The target is destrin from the sole, Solea, a member of the actin-depolymerizing factor family.

Target sequence: MTSGVKCTDQVTSVYSAMQLTKTDDDPSERPRIVQFNITNGYIDVTKIYRQKEIEGKEDVHKFFGSLFDEEKCCYFLYDCLYETKDTQKKDLVFIMWTPENSKVSDKMQYSSSKQSITKVMKAVKHMFEMQQLSDVRDKEDFADRLGREVIKVEGHALKKCGAFAKGK

Starting minibinder: NLEKEMLKLFLQFMKIIEELGDEKEAEKIYKKFKKLAKKNKDLEEAAKYFKEKYKDYKKKIKKKRKQ

Backbone model:
Amino acid sequence: MTSGVKCTDQVTSVYSAMQLTKTDDDPSERPRIVQFNITNGYIDVTKIYRQKEIEGKEDVHKFFGSLFDEEKCCYFLYDCLYETKDTQKKDLVFIMWTPENSKVSDKMQYSSSKQSITKVMKAVKHMFEMQQLSDVRDKEDFADRLGREVIKVEGHALKKCGAFAKGK
Amino acid sequence: NLEKEMLKLFLQFMKIIEELGDEKEAEKIYKKFKKLAKKNKDLEEAAKYFKEKYKDYKKKIKKKRKQ
Repeated sequence: MTSGVKCTDQVTSVYSAMQLTKTDDDPSERPRIVQFNITNGYIDVTKIYRQKEIEGKEDVHKFFGSLFDEEKCCYFLYDCLYETKDTQKKDLVFIMWTPENSKVSDKMQYSSSKQSITKVMKAVKHMFEMQQLSDVRDKEDFADRLGREVIKVEGHALKKCGAFAKGK
Repeated sequence: NLEKEMLKLFLQFMKIIEELGDEKEAEKIYKKFKKLAKKNKDLEEAAKYFKEKYKDYKKKIKKKRKQ
């Protein structure tokens, strides 16, 4: 029995598009970052950033962190490119963003509705709850949440790895 | 502090109602939340939202008792 707000069909549709890997589809149209909000009593898709919209960005992770509003809750689904020593990875990251400075009523709505959206997202590798900008914008902290052997996020080396390279 | 306590109470309540759990415990949490919300008029939206969830819970408990 679900106590939270229900999802629209568009939430399911965009999730399905993000989890599929297709070589025949136009890669520039692939969703990379999706924002969801609770509007009109439903969890709905409010923004989609596709590959074509982010491929000119110097650092996609830095762009992603710029989308977080310190006063408004939301959900994000982020198709994050990252690397370990042995493997390049492309995993879906779900984030519940409930910043400290947001309304209590919004924190209540988003926290109680989290299960409604995550239950339709069966193939999401990482699920995080974040309350401060540093939770997402500090690349080292973000990478640690992905895994302890992560050395790059979105093509950029972490300071712990890059510091050794620069220092030598 | 006040807002953090209120959020904790609400999440405890939501956990109970997901399992159609102890009605007396749910009512106790609701009453405590309502008392805290009266301390600040800016918390009226939070109180209204909690009240809606409490009403929904009460309806579901009543329906379950019908077997």

The site is a target helix bearing Val104, Met108 and several serines, together with nearby loops. All structures and binding outcomes here are computed predictions, not measurements. Substitutions are made in the binder's baseline, the best design so far. Residues numbered above 67 are the target's, and the rest are the binder's unless marked otherwise.

## Variant 1

Is changing glutamate 3 to aspartate and alanine 46 to leucine predicted to improve on the start?

Result: No, it is a large step backward. Glu3 originally rests on Val104, and Ala46 on Ser105 and Met108. The variant has no reliable pose, perhaps because leucine crowds the helix.

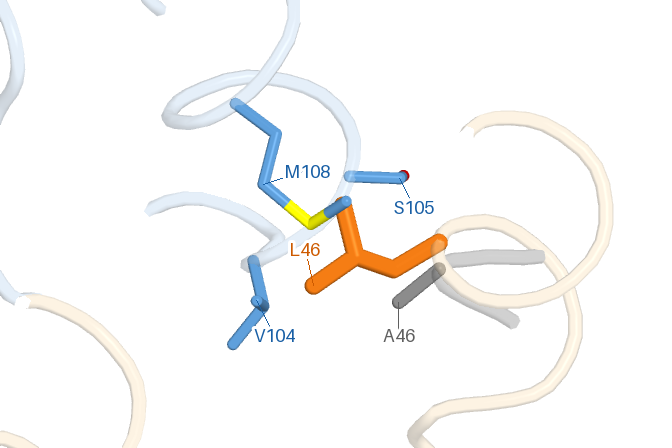
Alanine 46 to leucine on the earlier pose near Ser105 and Met108, with the old side chain gray, the new orange and target residues blue. In every panel, a dashed line is a polar contact in that particular model; the text counts only contacts that most of the models share.

## Variant 2

Would changing glutamate 3 to leucine and leucine 7 to lysine weaken predicted binding?

Result: Yes, greatly. Leu7 lies against Lys107 and Met108, where a lysine could bring charge repulsion, but the variant's placement is uncertain.

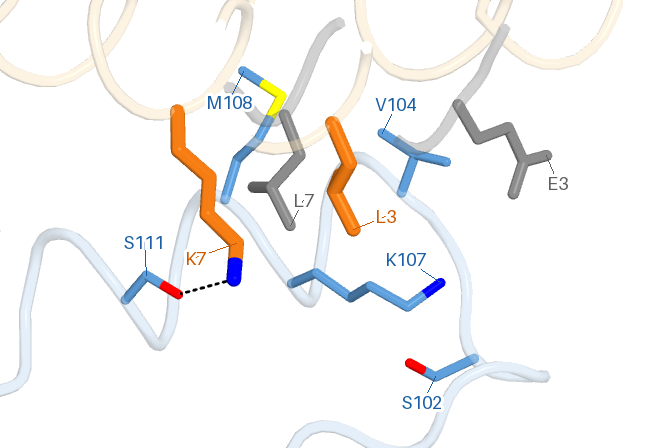
Glutamate 3 to leucine and leucine 7 to lysine, near Val104, Lys107 and Met108.

## Variant 3

Which way does predicted affinity move with glutamate 18 to phenylalanine and phenylalanine 50 to leucine?

Result: Sharply downward. Glu18 only grazes the target, while Phe50 meets Met108. With no dependable new pose, the cause is unclear.

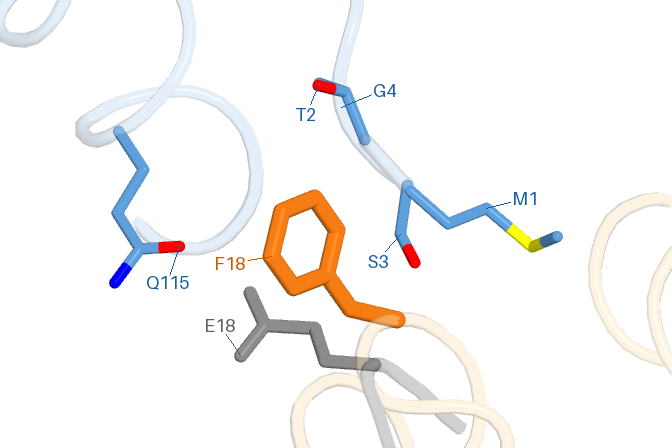
Glutamate 18 to phenylalanine on the earlier pose, near target Ser3 and Gln115.

## Variant 4

Is changing leucine 43 to valine and phenylalanine 50 to tryptophan a predicted improvement?

Result: No, a large setback. Leu43 only brushes Val104. Tryptophan may be too bulky for Phe50's place beside Met108, though no convincing pose emerges.

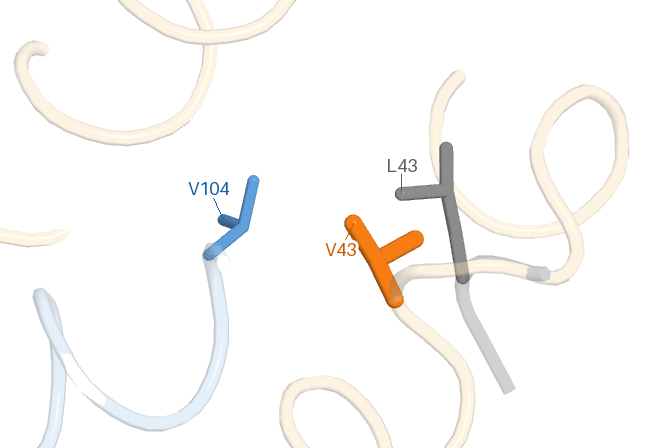
Leucine 43 to valine, near Val104.

## Variant 5

Would changing lysine 4 to histidine and alanine 46 to tryptophan weaken predicted binding?

Result: Yes, greatly. Lys4 scarcely reaches Glu100, whereas Ala46 sits against the target helix. Placement again becomes unreliable, suggesting little room at position 46.

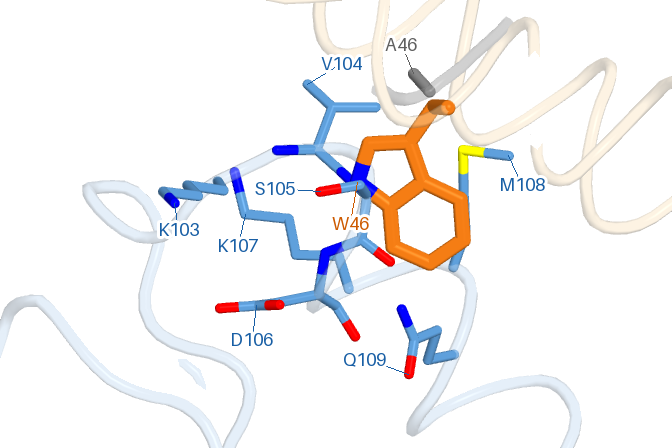
Alanine 46 to tryptophan on the earlier pose, near Ser105 and Met108.

## Variant 6

Which way does predicted affinity move with leucine 7 to arginine and glutamate 45 to aspartate?

Result: Far downward. Arg7 keeps Lys107 but loses Met108. The shorter Asp45 hydrogen-bonds to Ser105 and nearby backbone but gives up the Lys103 salt bridge. Placing a positive charge beside Lys107 may be costly.

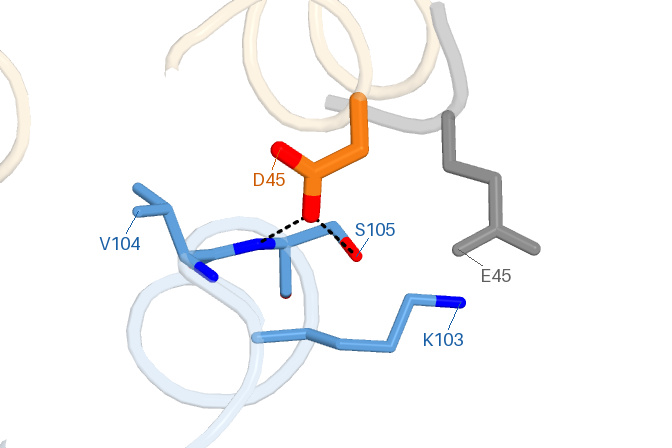
Glutamate 45 to aspartate, near Lys103, Val104 and Ser105.

## Variant 7

Is changing methionine 14 to leucine and lysine 60 to serine a predicted improvement?

Result: Yes, and this becomes the baseline. Leu14 trades target Ser3 for Ser111 while keeping Ser112, and Glu18 gains a hydrogen bond to Gln115. Position 60 loses only a marginal contact. Branched leucine may fit the helix better.

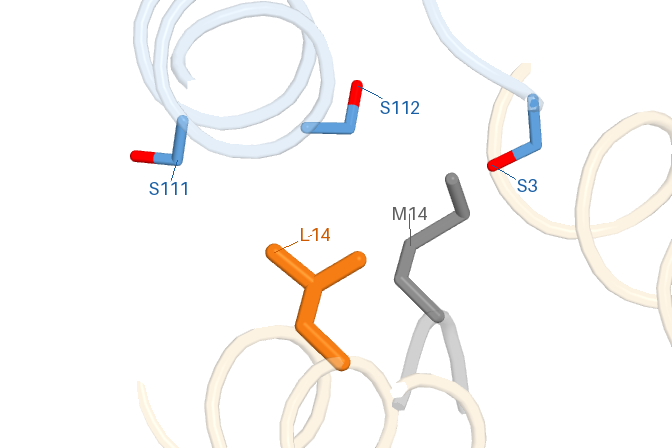
Methionine 14 to leucine, near target Ser3, Ser111 and Ser112.

## Variant 8

Would changing leucine 7 to tyrosine and phenylalanine 50 to isoleucine weaken predicted binding?

Result: Yes. Tyr7 reaches beyond Lys107 to Val104 and Met108 and hydrogen-bonds to Ser111, while Ile50 keeps Met108. However, Phe10 loses Ser112 and Phe33 loses Met108, possibly outweighing those gains.

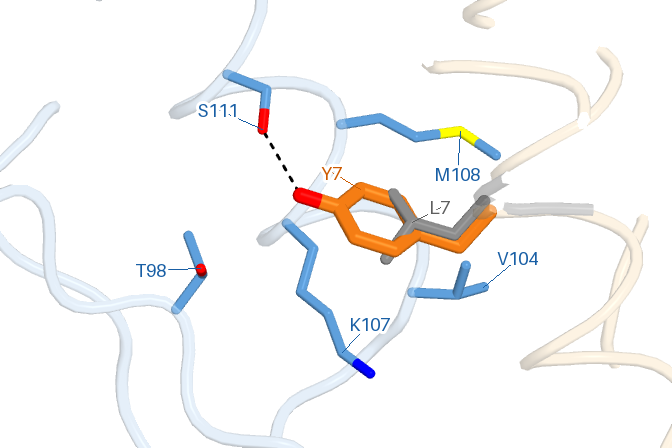
Leucine 7 to tyrosine, near Val104, Lys107, Met108 and Ser111.

## Variant 9

Which way does predicted affinity move with tyrosine 49 to isoleucine and lysine 53 to asparagine?

Result: Upward, and both are carried forward. Ile49 keeps Met108, exchanging Gln109 and a Ser112 hydrogen bond for contact with Ser105. Asn53 hydrogen-bonds to target Ser3, whose backbone Lys53 bonded. Smaller side chains may let the helices settle together.

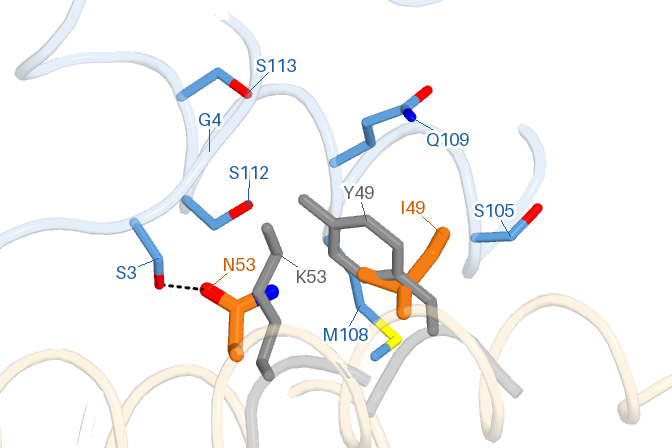
Tyrosine 49 to isoleucine and lysine 53 to asparagine, near target Ser3, Ser105 and Met108.

## Variant 10

On this baseline, is changing leucine 7 to tyrosine and phenylalanine 50 to isoleucine a predicted improvement?

Result: Yes, and both are kept. Tyr7 spreads from Lys107 across Val104, Met108 and Ser111, although Ile50 only skims Met108 and Glu45 loses its salt bridge. The same pair hurt in variant 8, so its value appears to depend on positions 49 and 53.

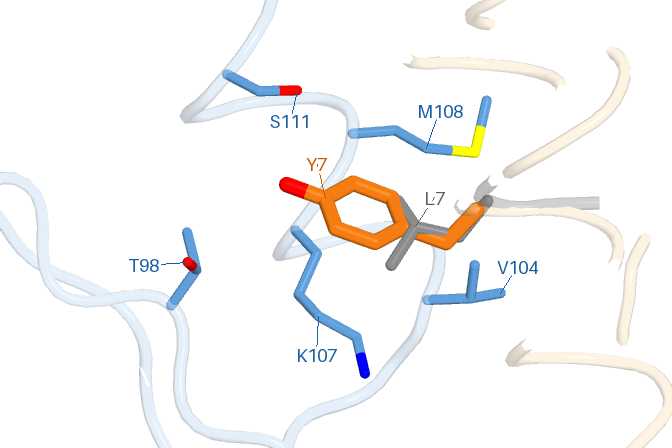
Leucine 7 to tyrosine, beside Val104, Lys107, Met108 and Ser111.

## Variant 11

Would changing isoleucine 49 to leucine and isoleucine 50 to phenylalanine weaken predicted binding?

Result: Yes. Phe50 regains Met108, while Leu49 keeps Met108 but shifts from Ser105 to Gln109. Side-chain shape may matter more here than added hydrophobic contact.

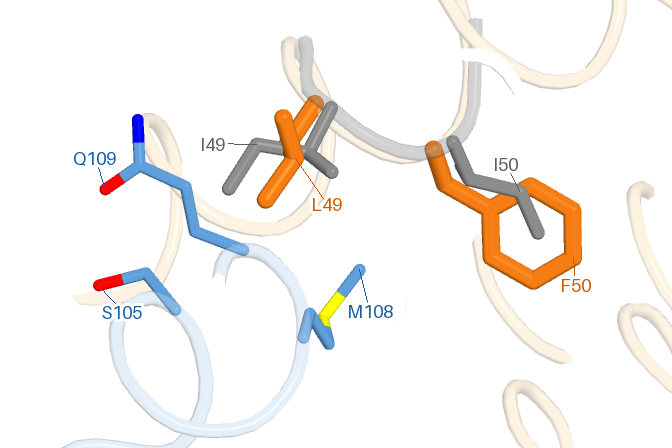
Isoleucine 49 to leucine and isoleucine 50 to phenylalanine, near Ser105, Met108 and Gln109.

## Variant 12

Which way does predicted affinity move with phenylalanine 10 to methionine and glutamate 18 to tyrosine?

Result: Steeply downward. Met10 retains Met108 and Ser112. Tyr18 swaps the Gln115 hydrogen bond for bonds to the target backbone at Ser3 and Ser112. Losing either the flat ring at 10 or the Gln115 bond could be responsible.

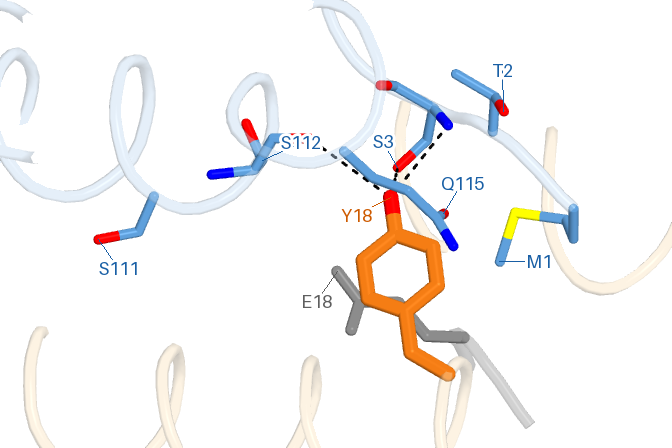
Glutamate 18 to tyrosine, near target Thr2, Ser3, Ser112 and Gln115.

## Variant 13

Is changing glutamate 3 to tryptophan and phenylalanine 10 to histidine a predicted improvement?

Result: No, a large step backward. Trp3 still meets Val104. His10 hydrogen-bonds to Ser111 and the Met108 backbone but leaves Ser112, and Phe33 loses Met108. A polar ring may be a poor cover for methionine.

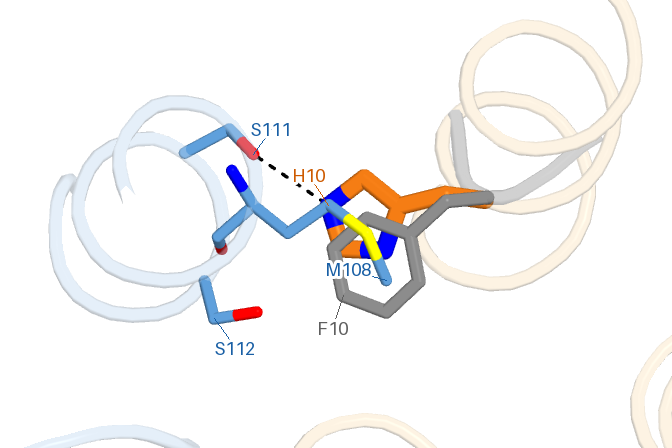
Phenylalanine 10 to histidine, near Met108, Ser111 and Ser112.

## Variant 14

Would changing phenylalanine 33 to leucine and tyrosine 57 to phenylalanine weaken predicted binding?

Result: No, it is about equal, and the baseline stays. Leu33 loses Met108, but Met6 picks it up, perhaps compensating. Neither residue at 57 contacts the target consistently.

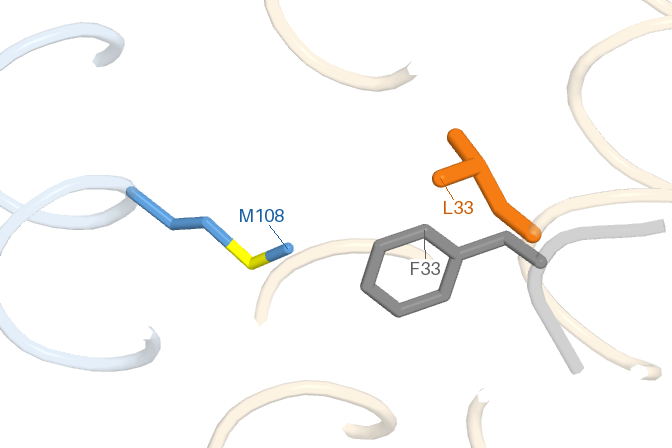
Phenylalanine 33 to leucine, near Met108.

## Variant 15

Which way does predicted affinity move with leucine 14 to threonine and asparagine 53 to tyrosine?

Result: Far downward. The smaller, polar Thr14 loses Ser111 and Ser112. Tyr53 presses on target Ser3 and Ser112, which Asn53 only grazes in this baseline. Phe10 also loses Ser112, suggesting that the binder's first helix sits less snugly.

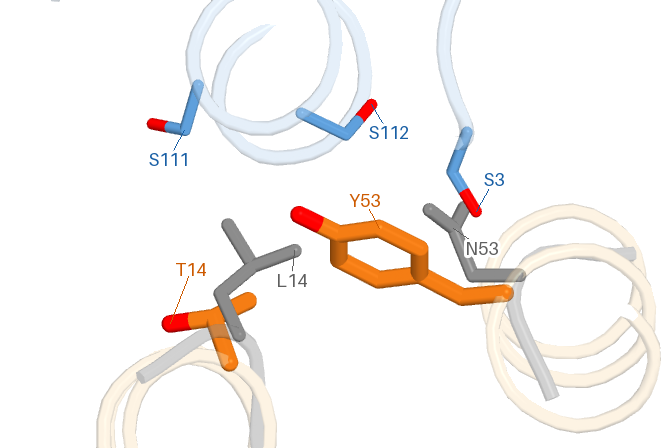
Leucine 14 to threonine and asparagine 53 to tyrosine, near target Ser3, Ser111 and Ser112.

## Variant 16

Is changing phenylalanine 10 to glutamate and glutamate 18 to lysine a predicted improvement?

Result: No, a large setback. Glu10 hydrogen-bonds to Ser111 but puts a charge against Met108, probably unfavorably. Lys18 loses Gln115, the binder shifts, and Ile49 leaves Ser105 and Met108.

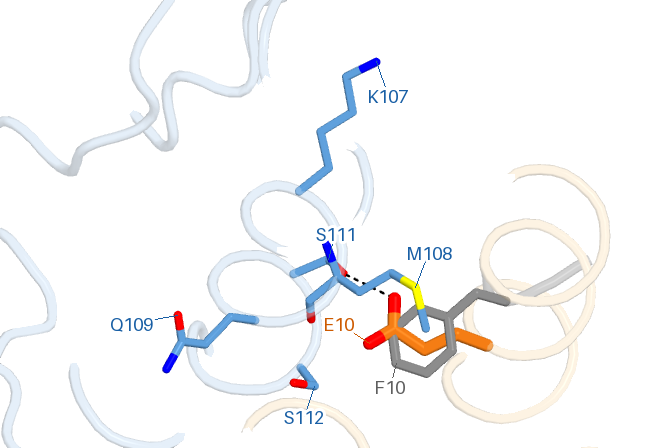
Phenylalanine 10 to glutamate, near Met108, Ser111 and Ser112.

## Variant 17

Would changing glutamate 18 to lysine and asparagine 40 to valine weaken predicted binding?

Result: Yes, greatly. Lys18 loses the hydrogen bond to Gln115. Loop position 40 has no lasting target contact before or after, so the charge reversal is the likelier cause, though valine could disturb the loop.

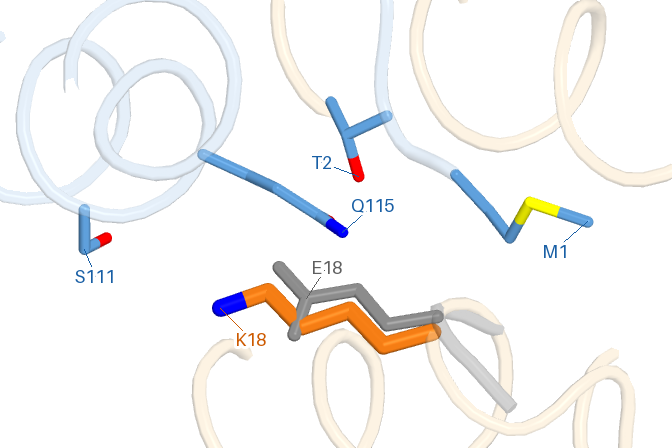
Glutamate 18 to lysine, near target Met1, Ser111 and Gln115.

## Variant 18

Which way does predicted affinity move with glutamate 3 to tryptophan and leucine 43 to asparagine?

Result: Downward. Trp3 adds Glu100 and Lys107 to its Val104 contact, and position 43 still only brushes Val104. Glu45 regains its salt bridge, while Asp56 loses a hydrogen bond to target Ser3. These mixed changes do not clearly explain the decline.

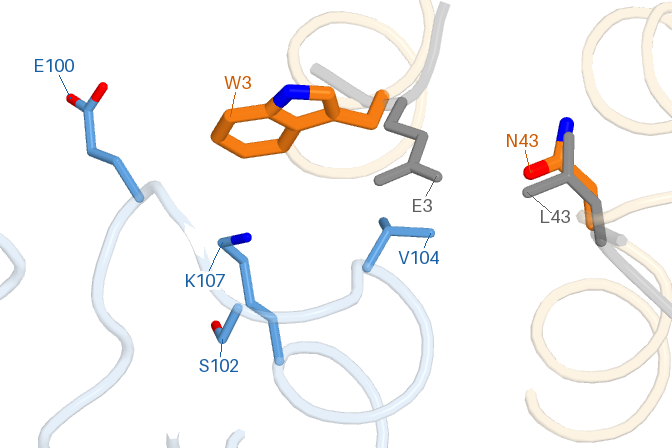
Glutamate 3 to tryptophan and leucine 43 to asparagine, near Glu100, Val104 and Lys107.

## What this target wants

The best design is variant 10, predicted to be far better than the start. It carries Tyr7, Leu14, Ile49, Ile50, Asn53 and Ser60.

Final sequence: NLEKEMYKLFLQFLKIIEELGDEKEAEKIYKKFKKLAKKNKDLEEAAKIIKENYKDYKKSIKKKRKQ

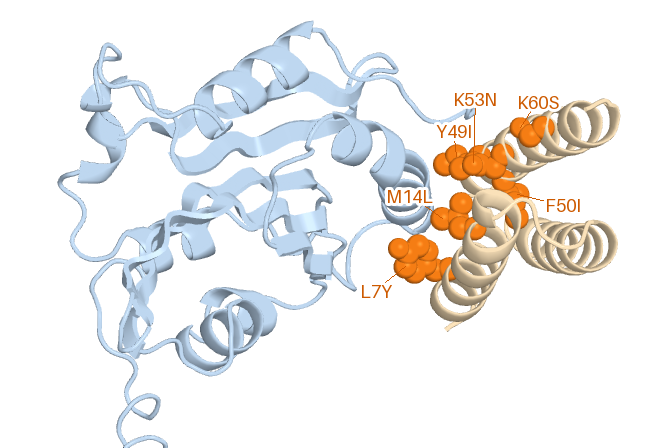
The final complex, with the target pale blue, the binder pale orange and substituted side chains as orange spheres.

The predictions favor a largely hydrophobic collar around Met108: aromatic Phe10, small Ala46, branched Ile49 and broad Tyr7. Tyr7 with Ile50 helps only once Ile49 and Asn53 are present, and Phe33 appears replaceable. Further along the target helix, the favored design lays Leu14 over Ser111 and Ser112. Hydrogen bonds line the rim, from Glu18 to Gln115, Glu45 to Ser105 and Asp56 to target Ser3.

The predictions disfavor variants with bulk at 46, positive charge at 7, threonine at 14, or any tested replacement of Phe10 or Glu18. Because the substitutions come in pairs, these single-position preferences remain inferences. Avoid giving up the fit around Met108 merely to add hydrogen bonds.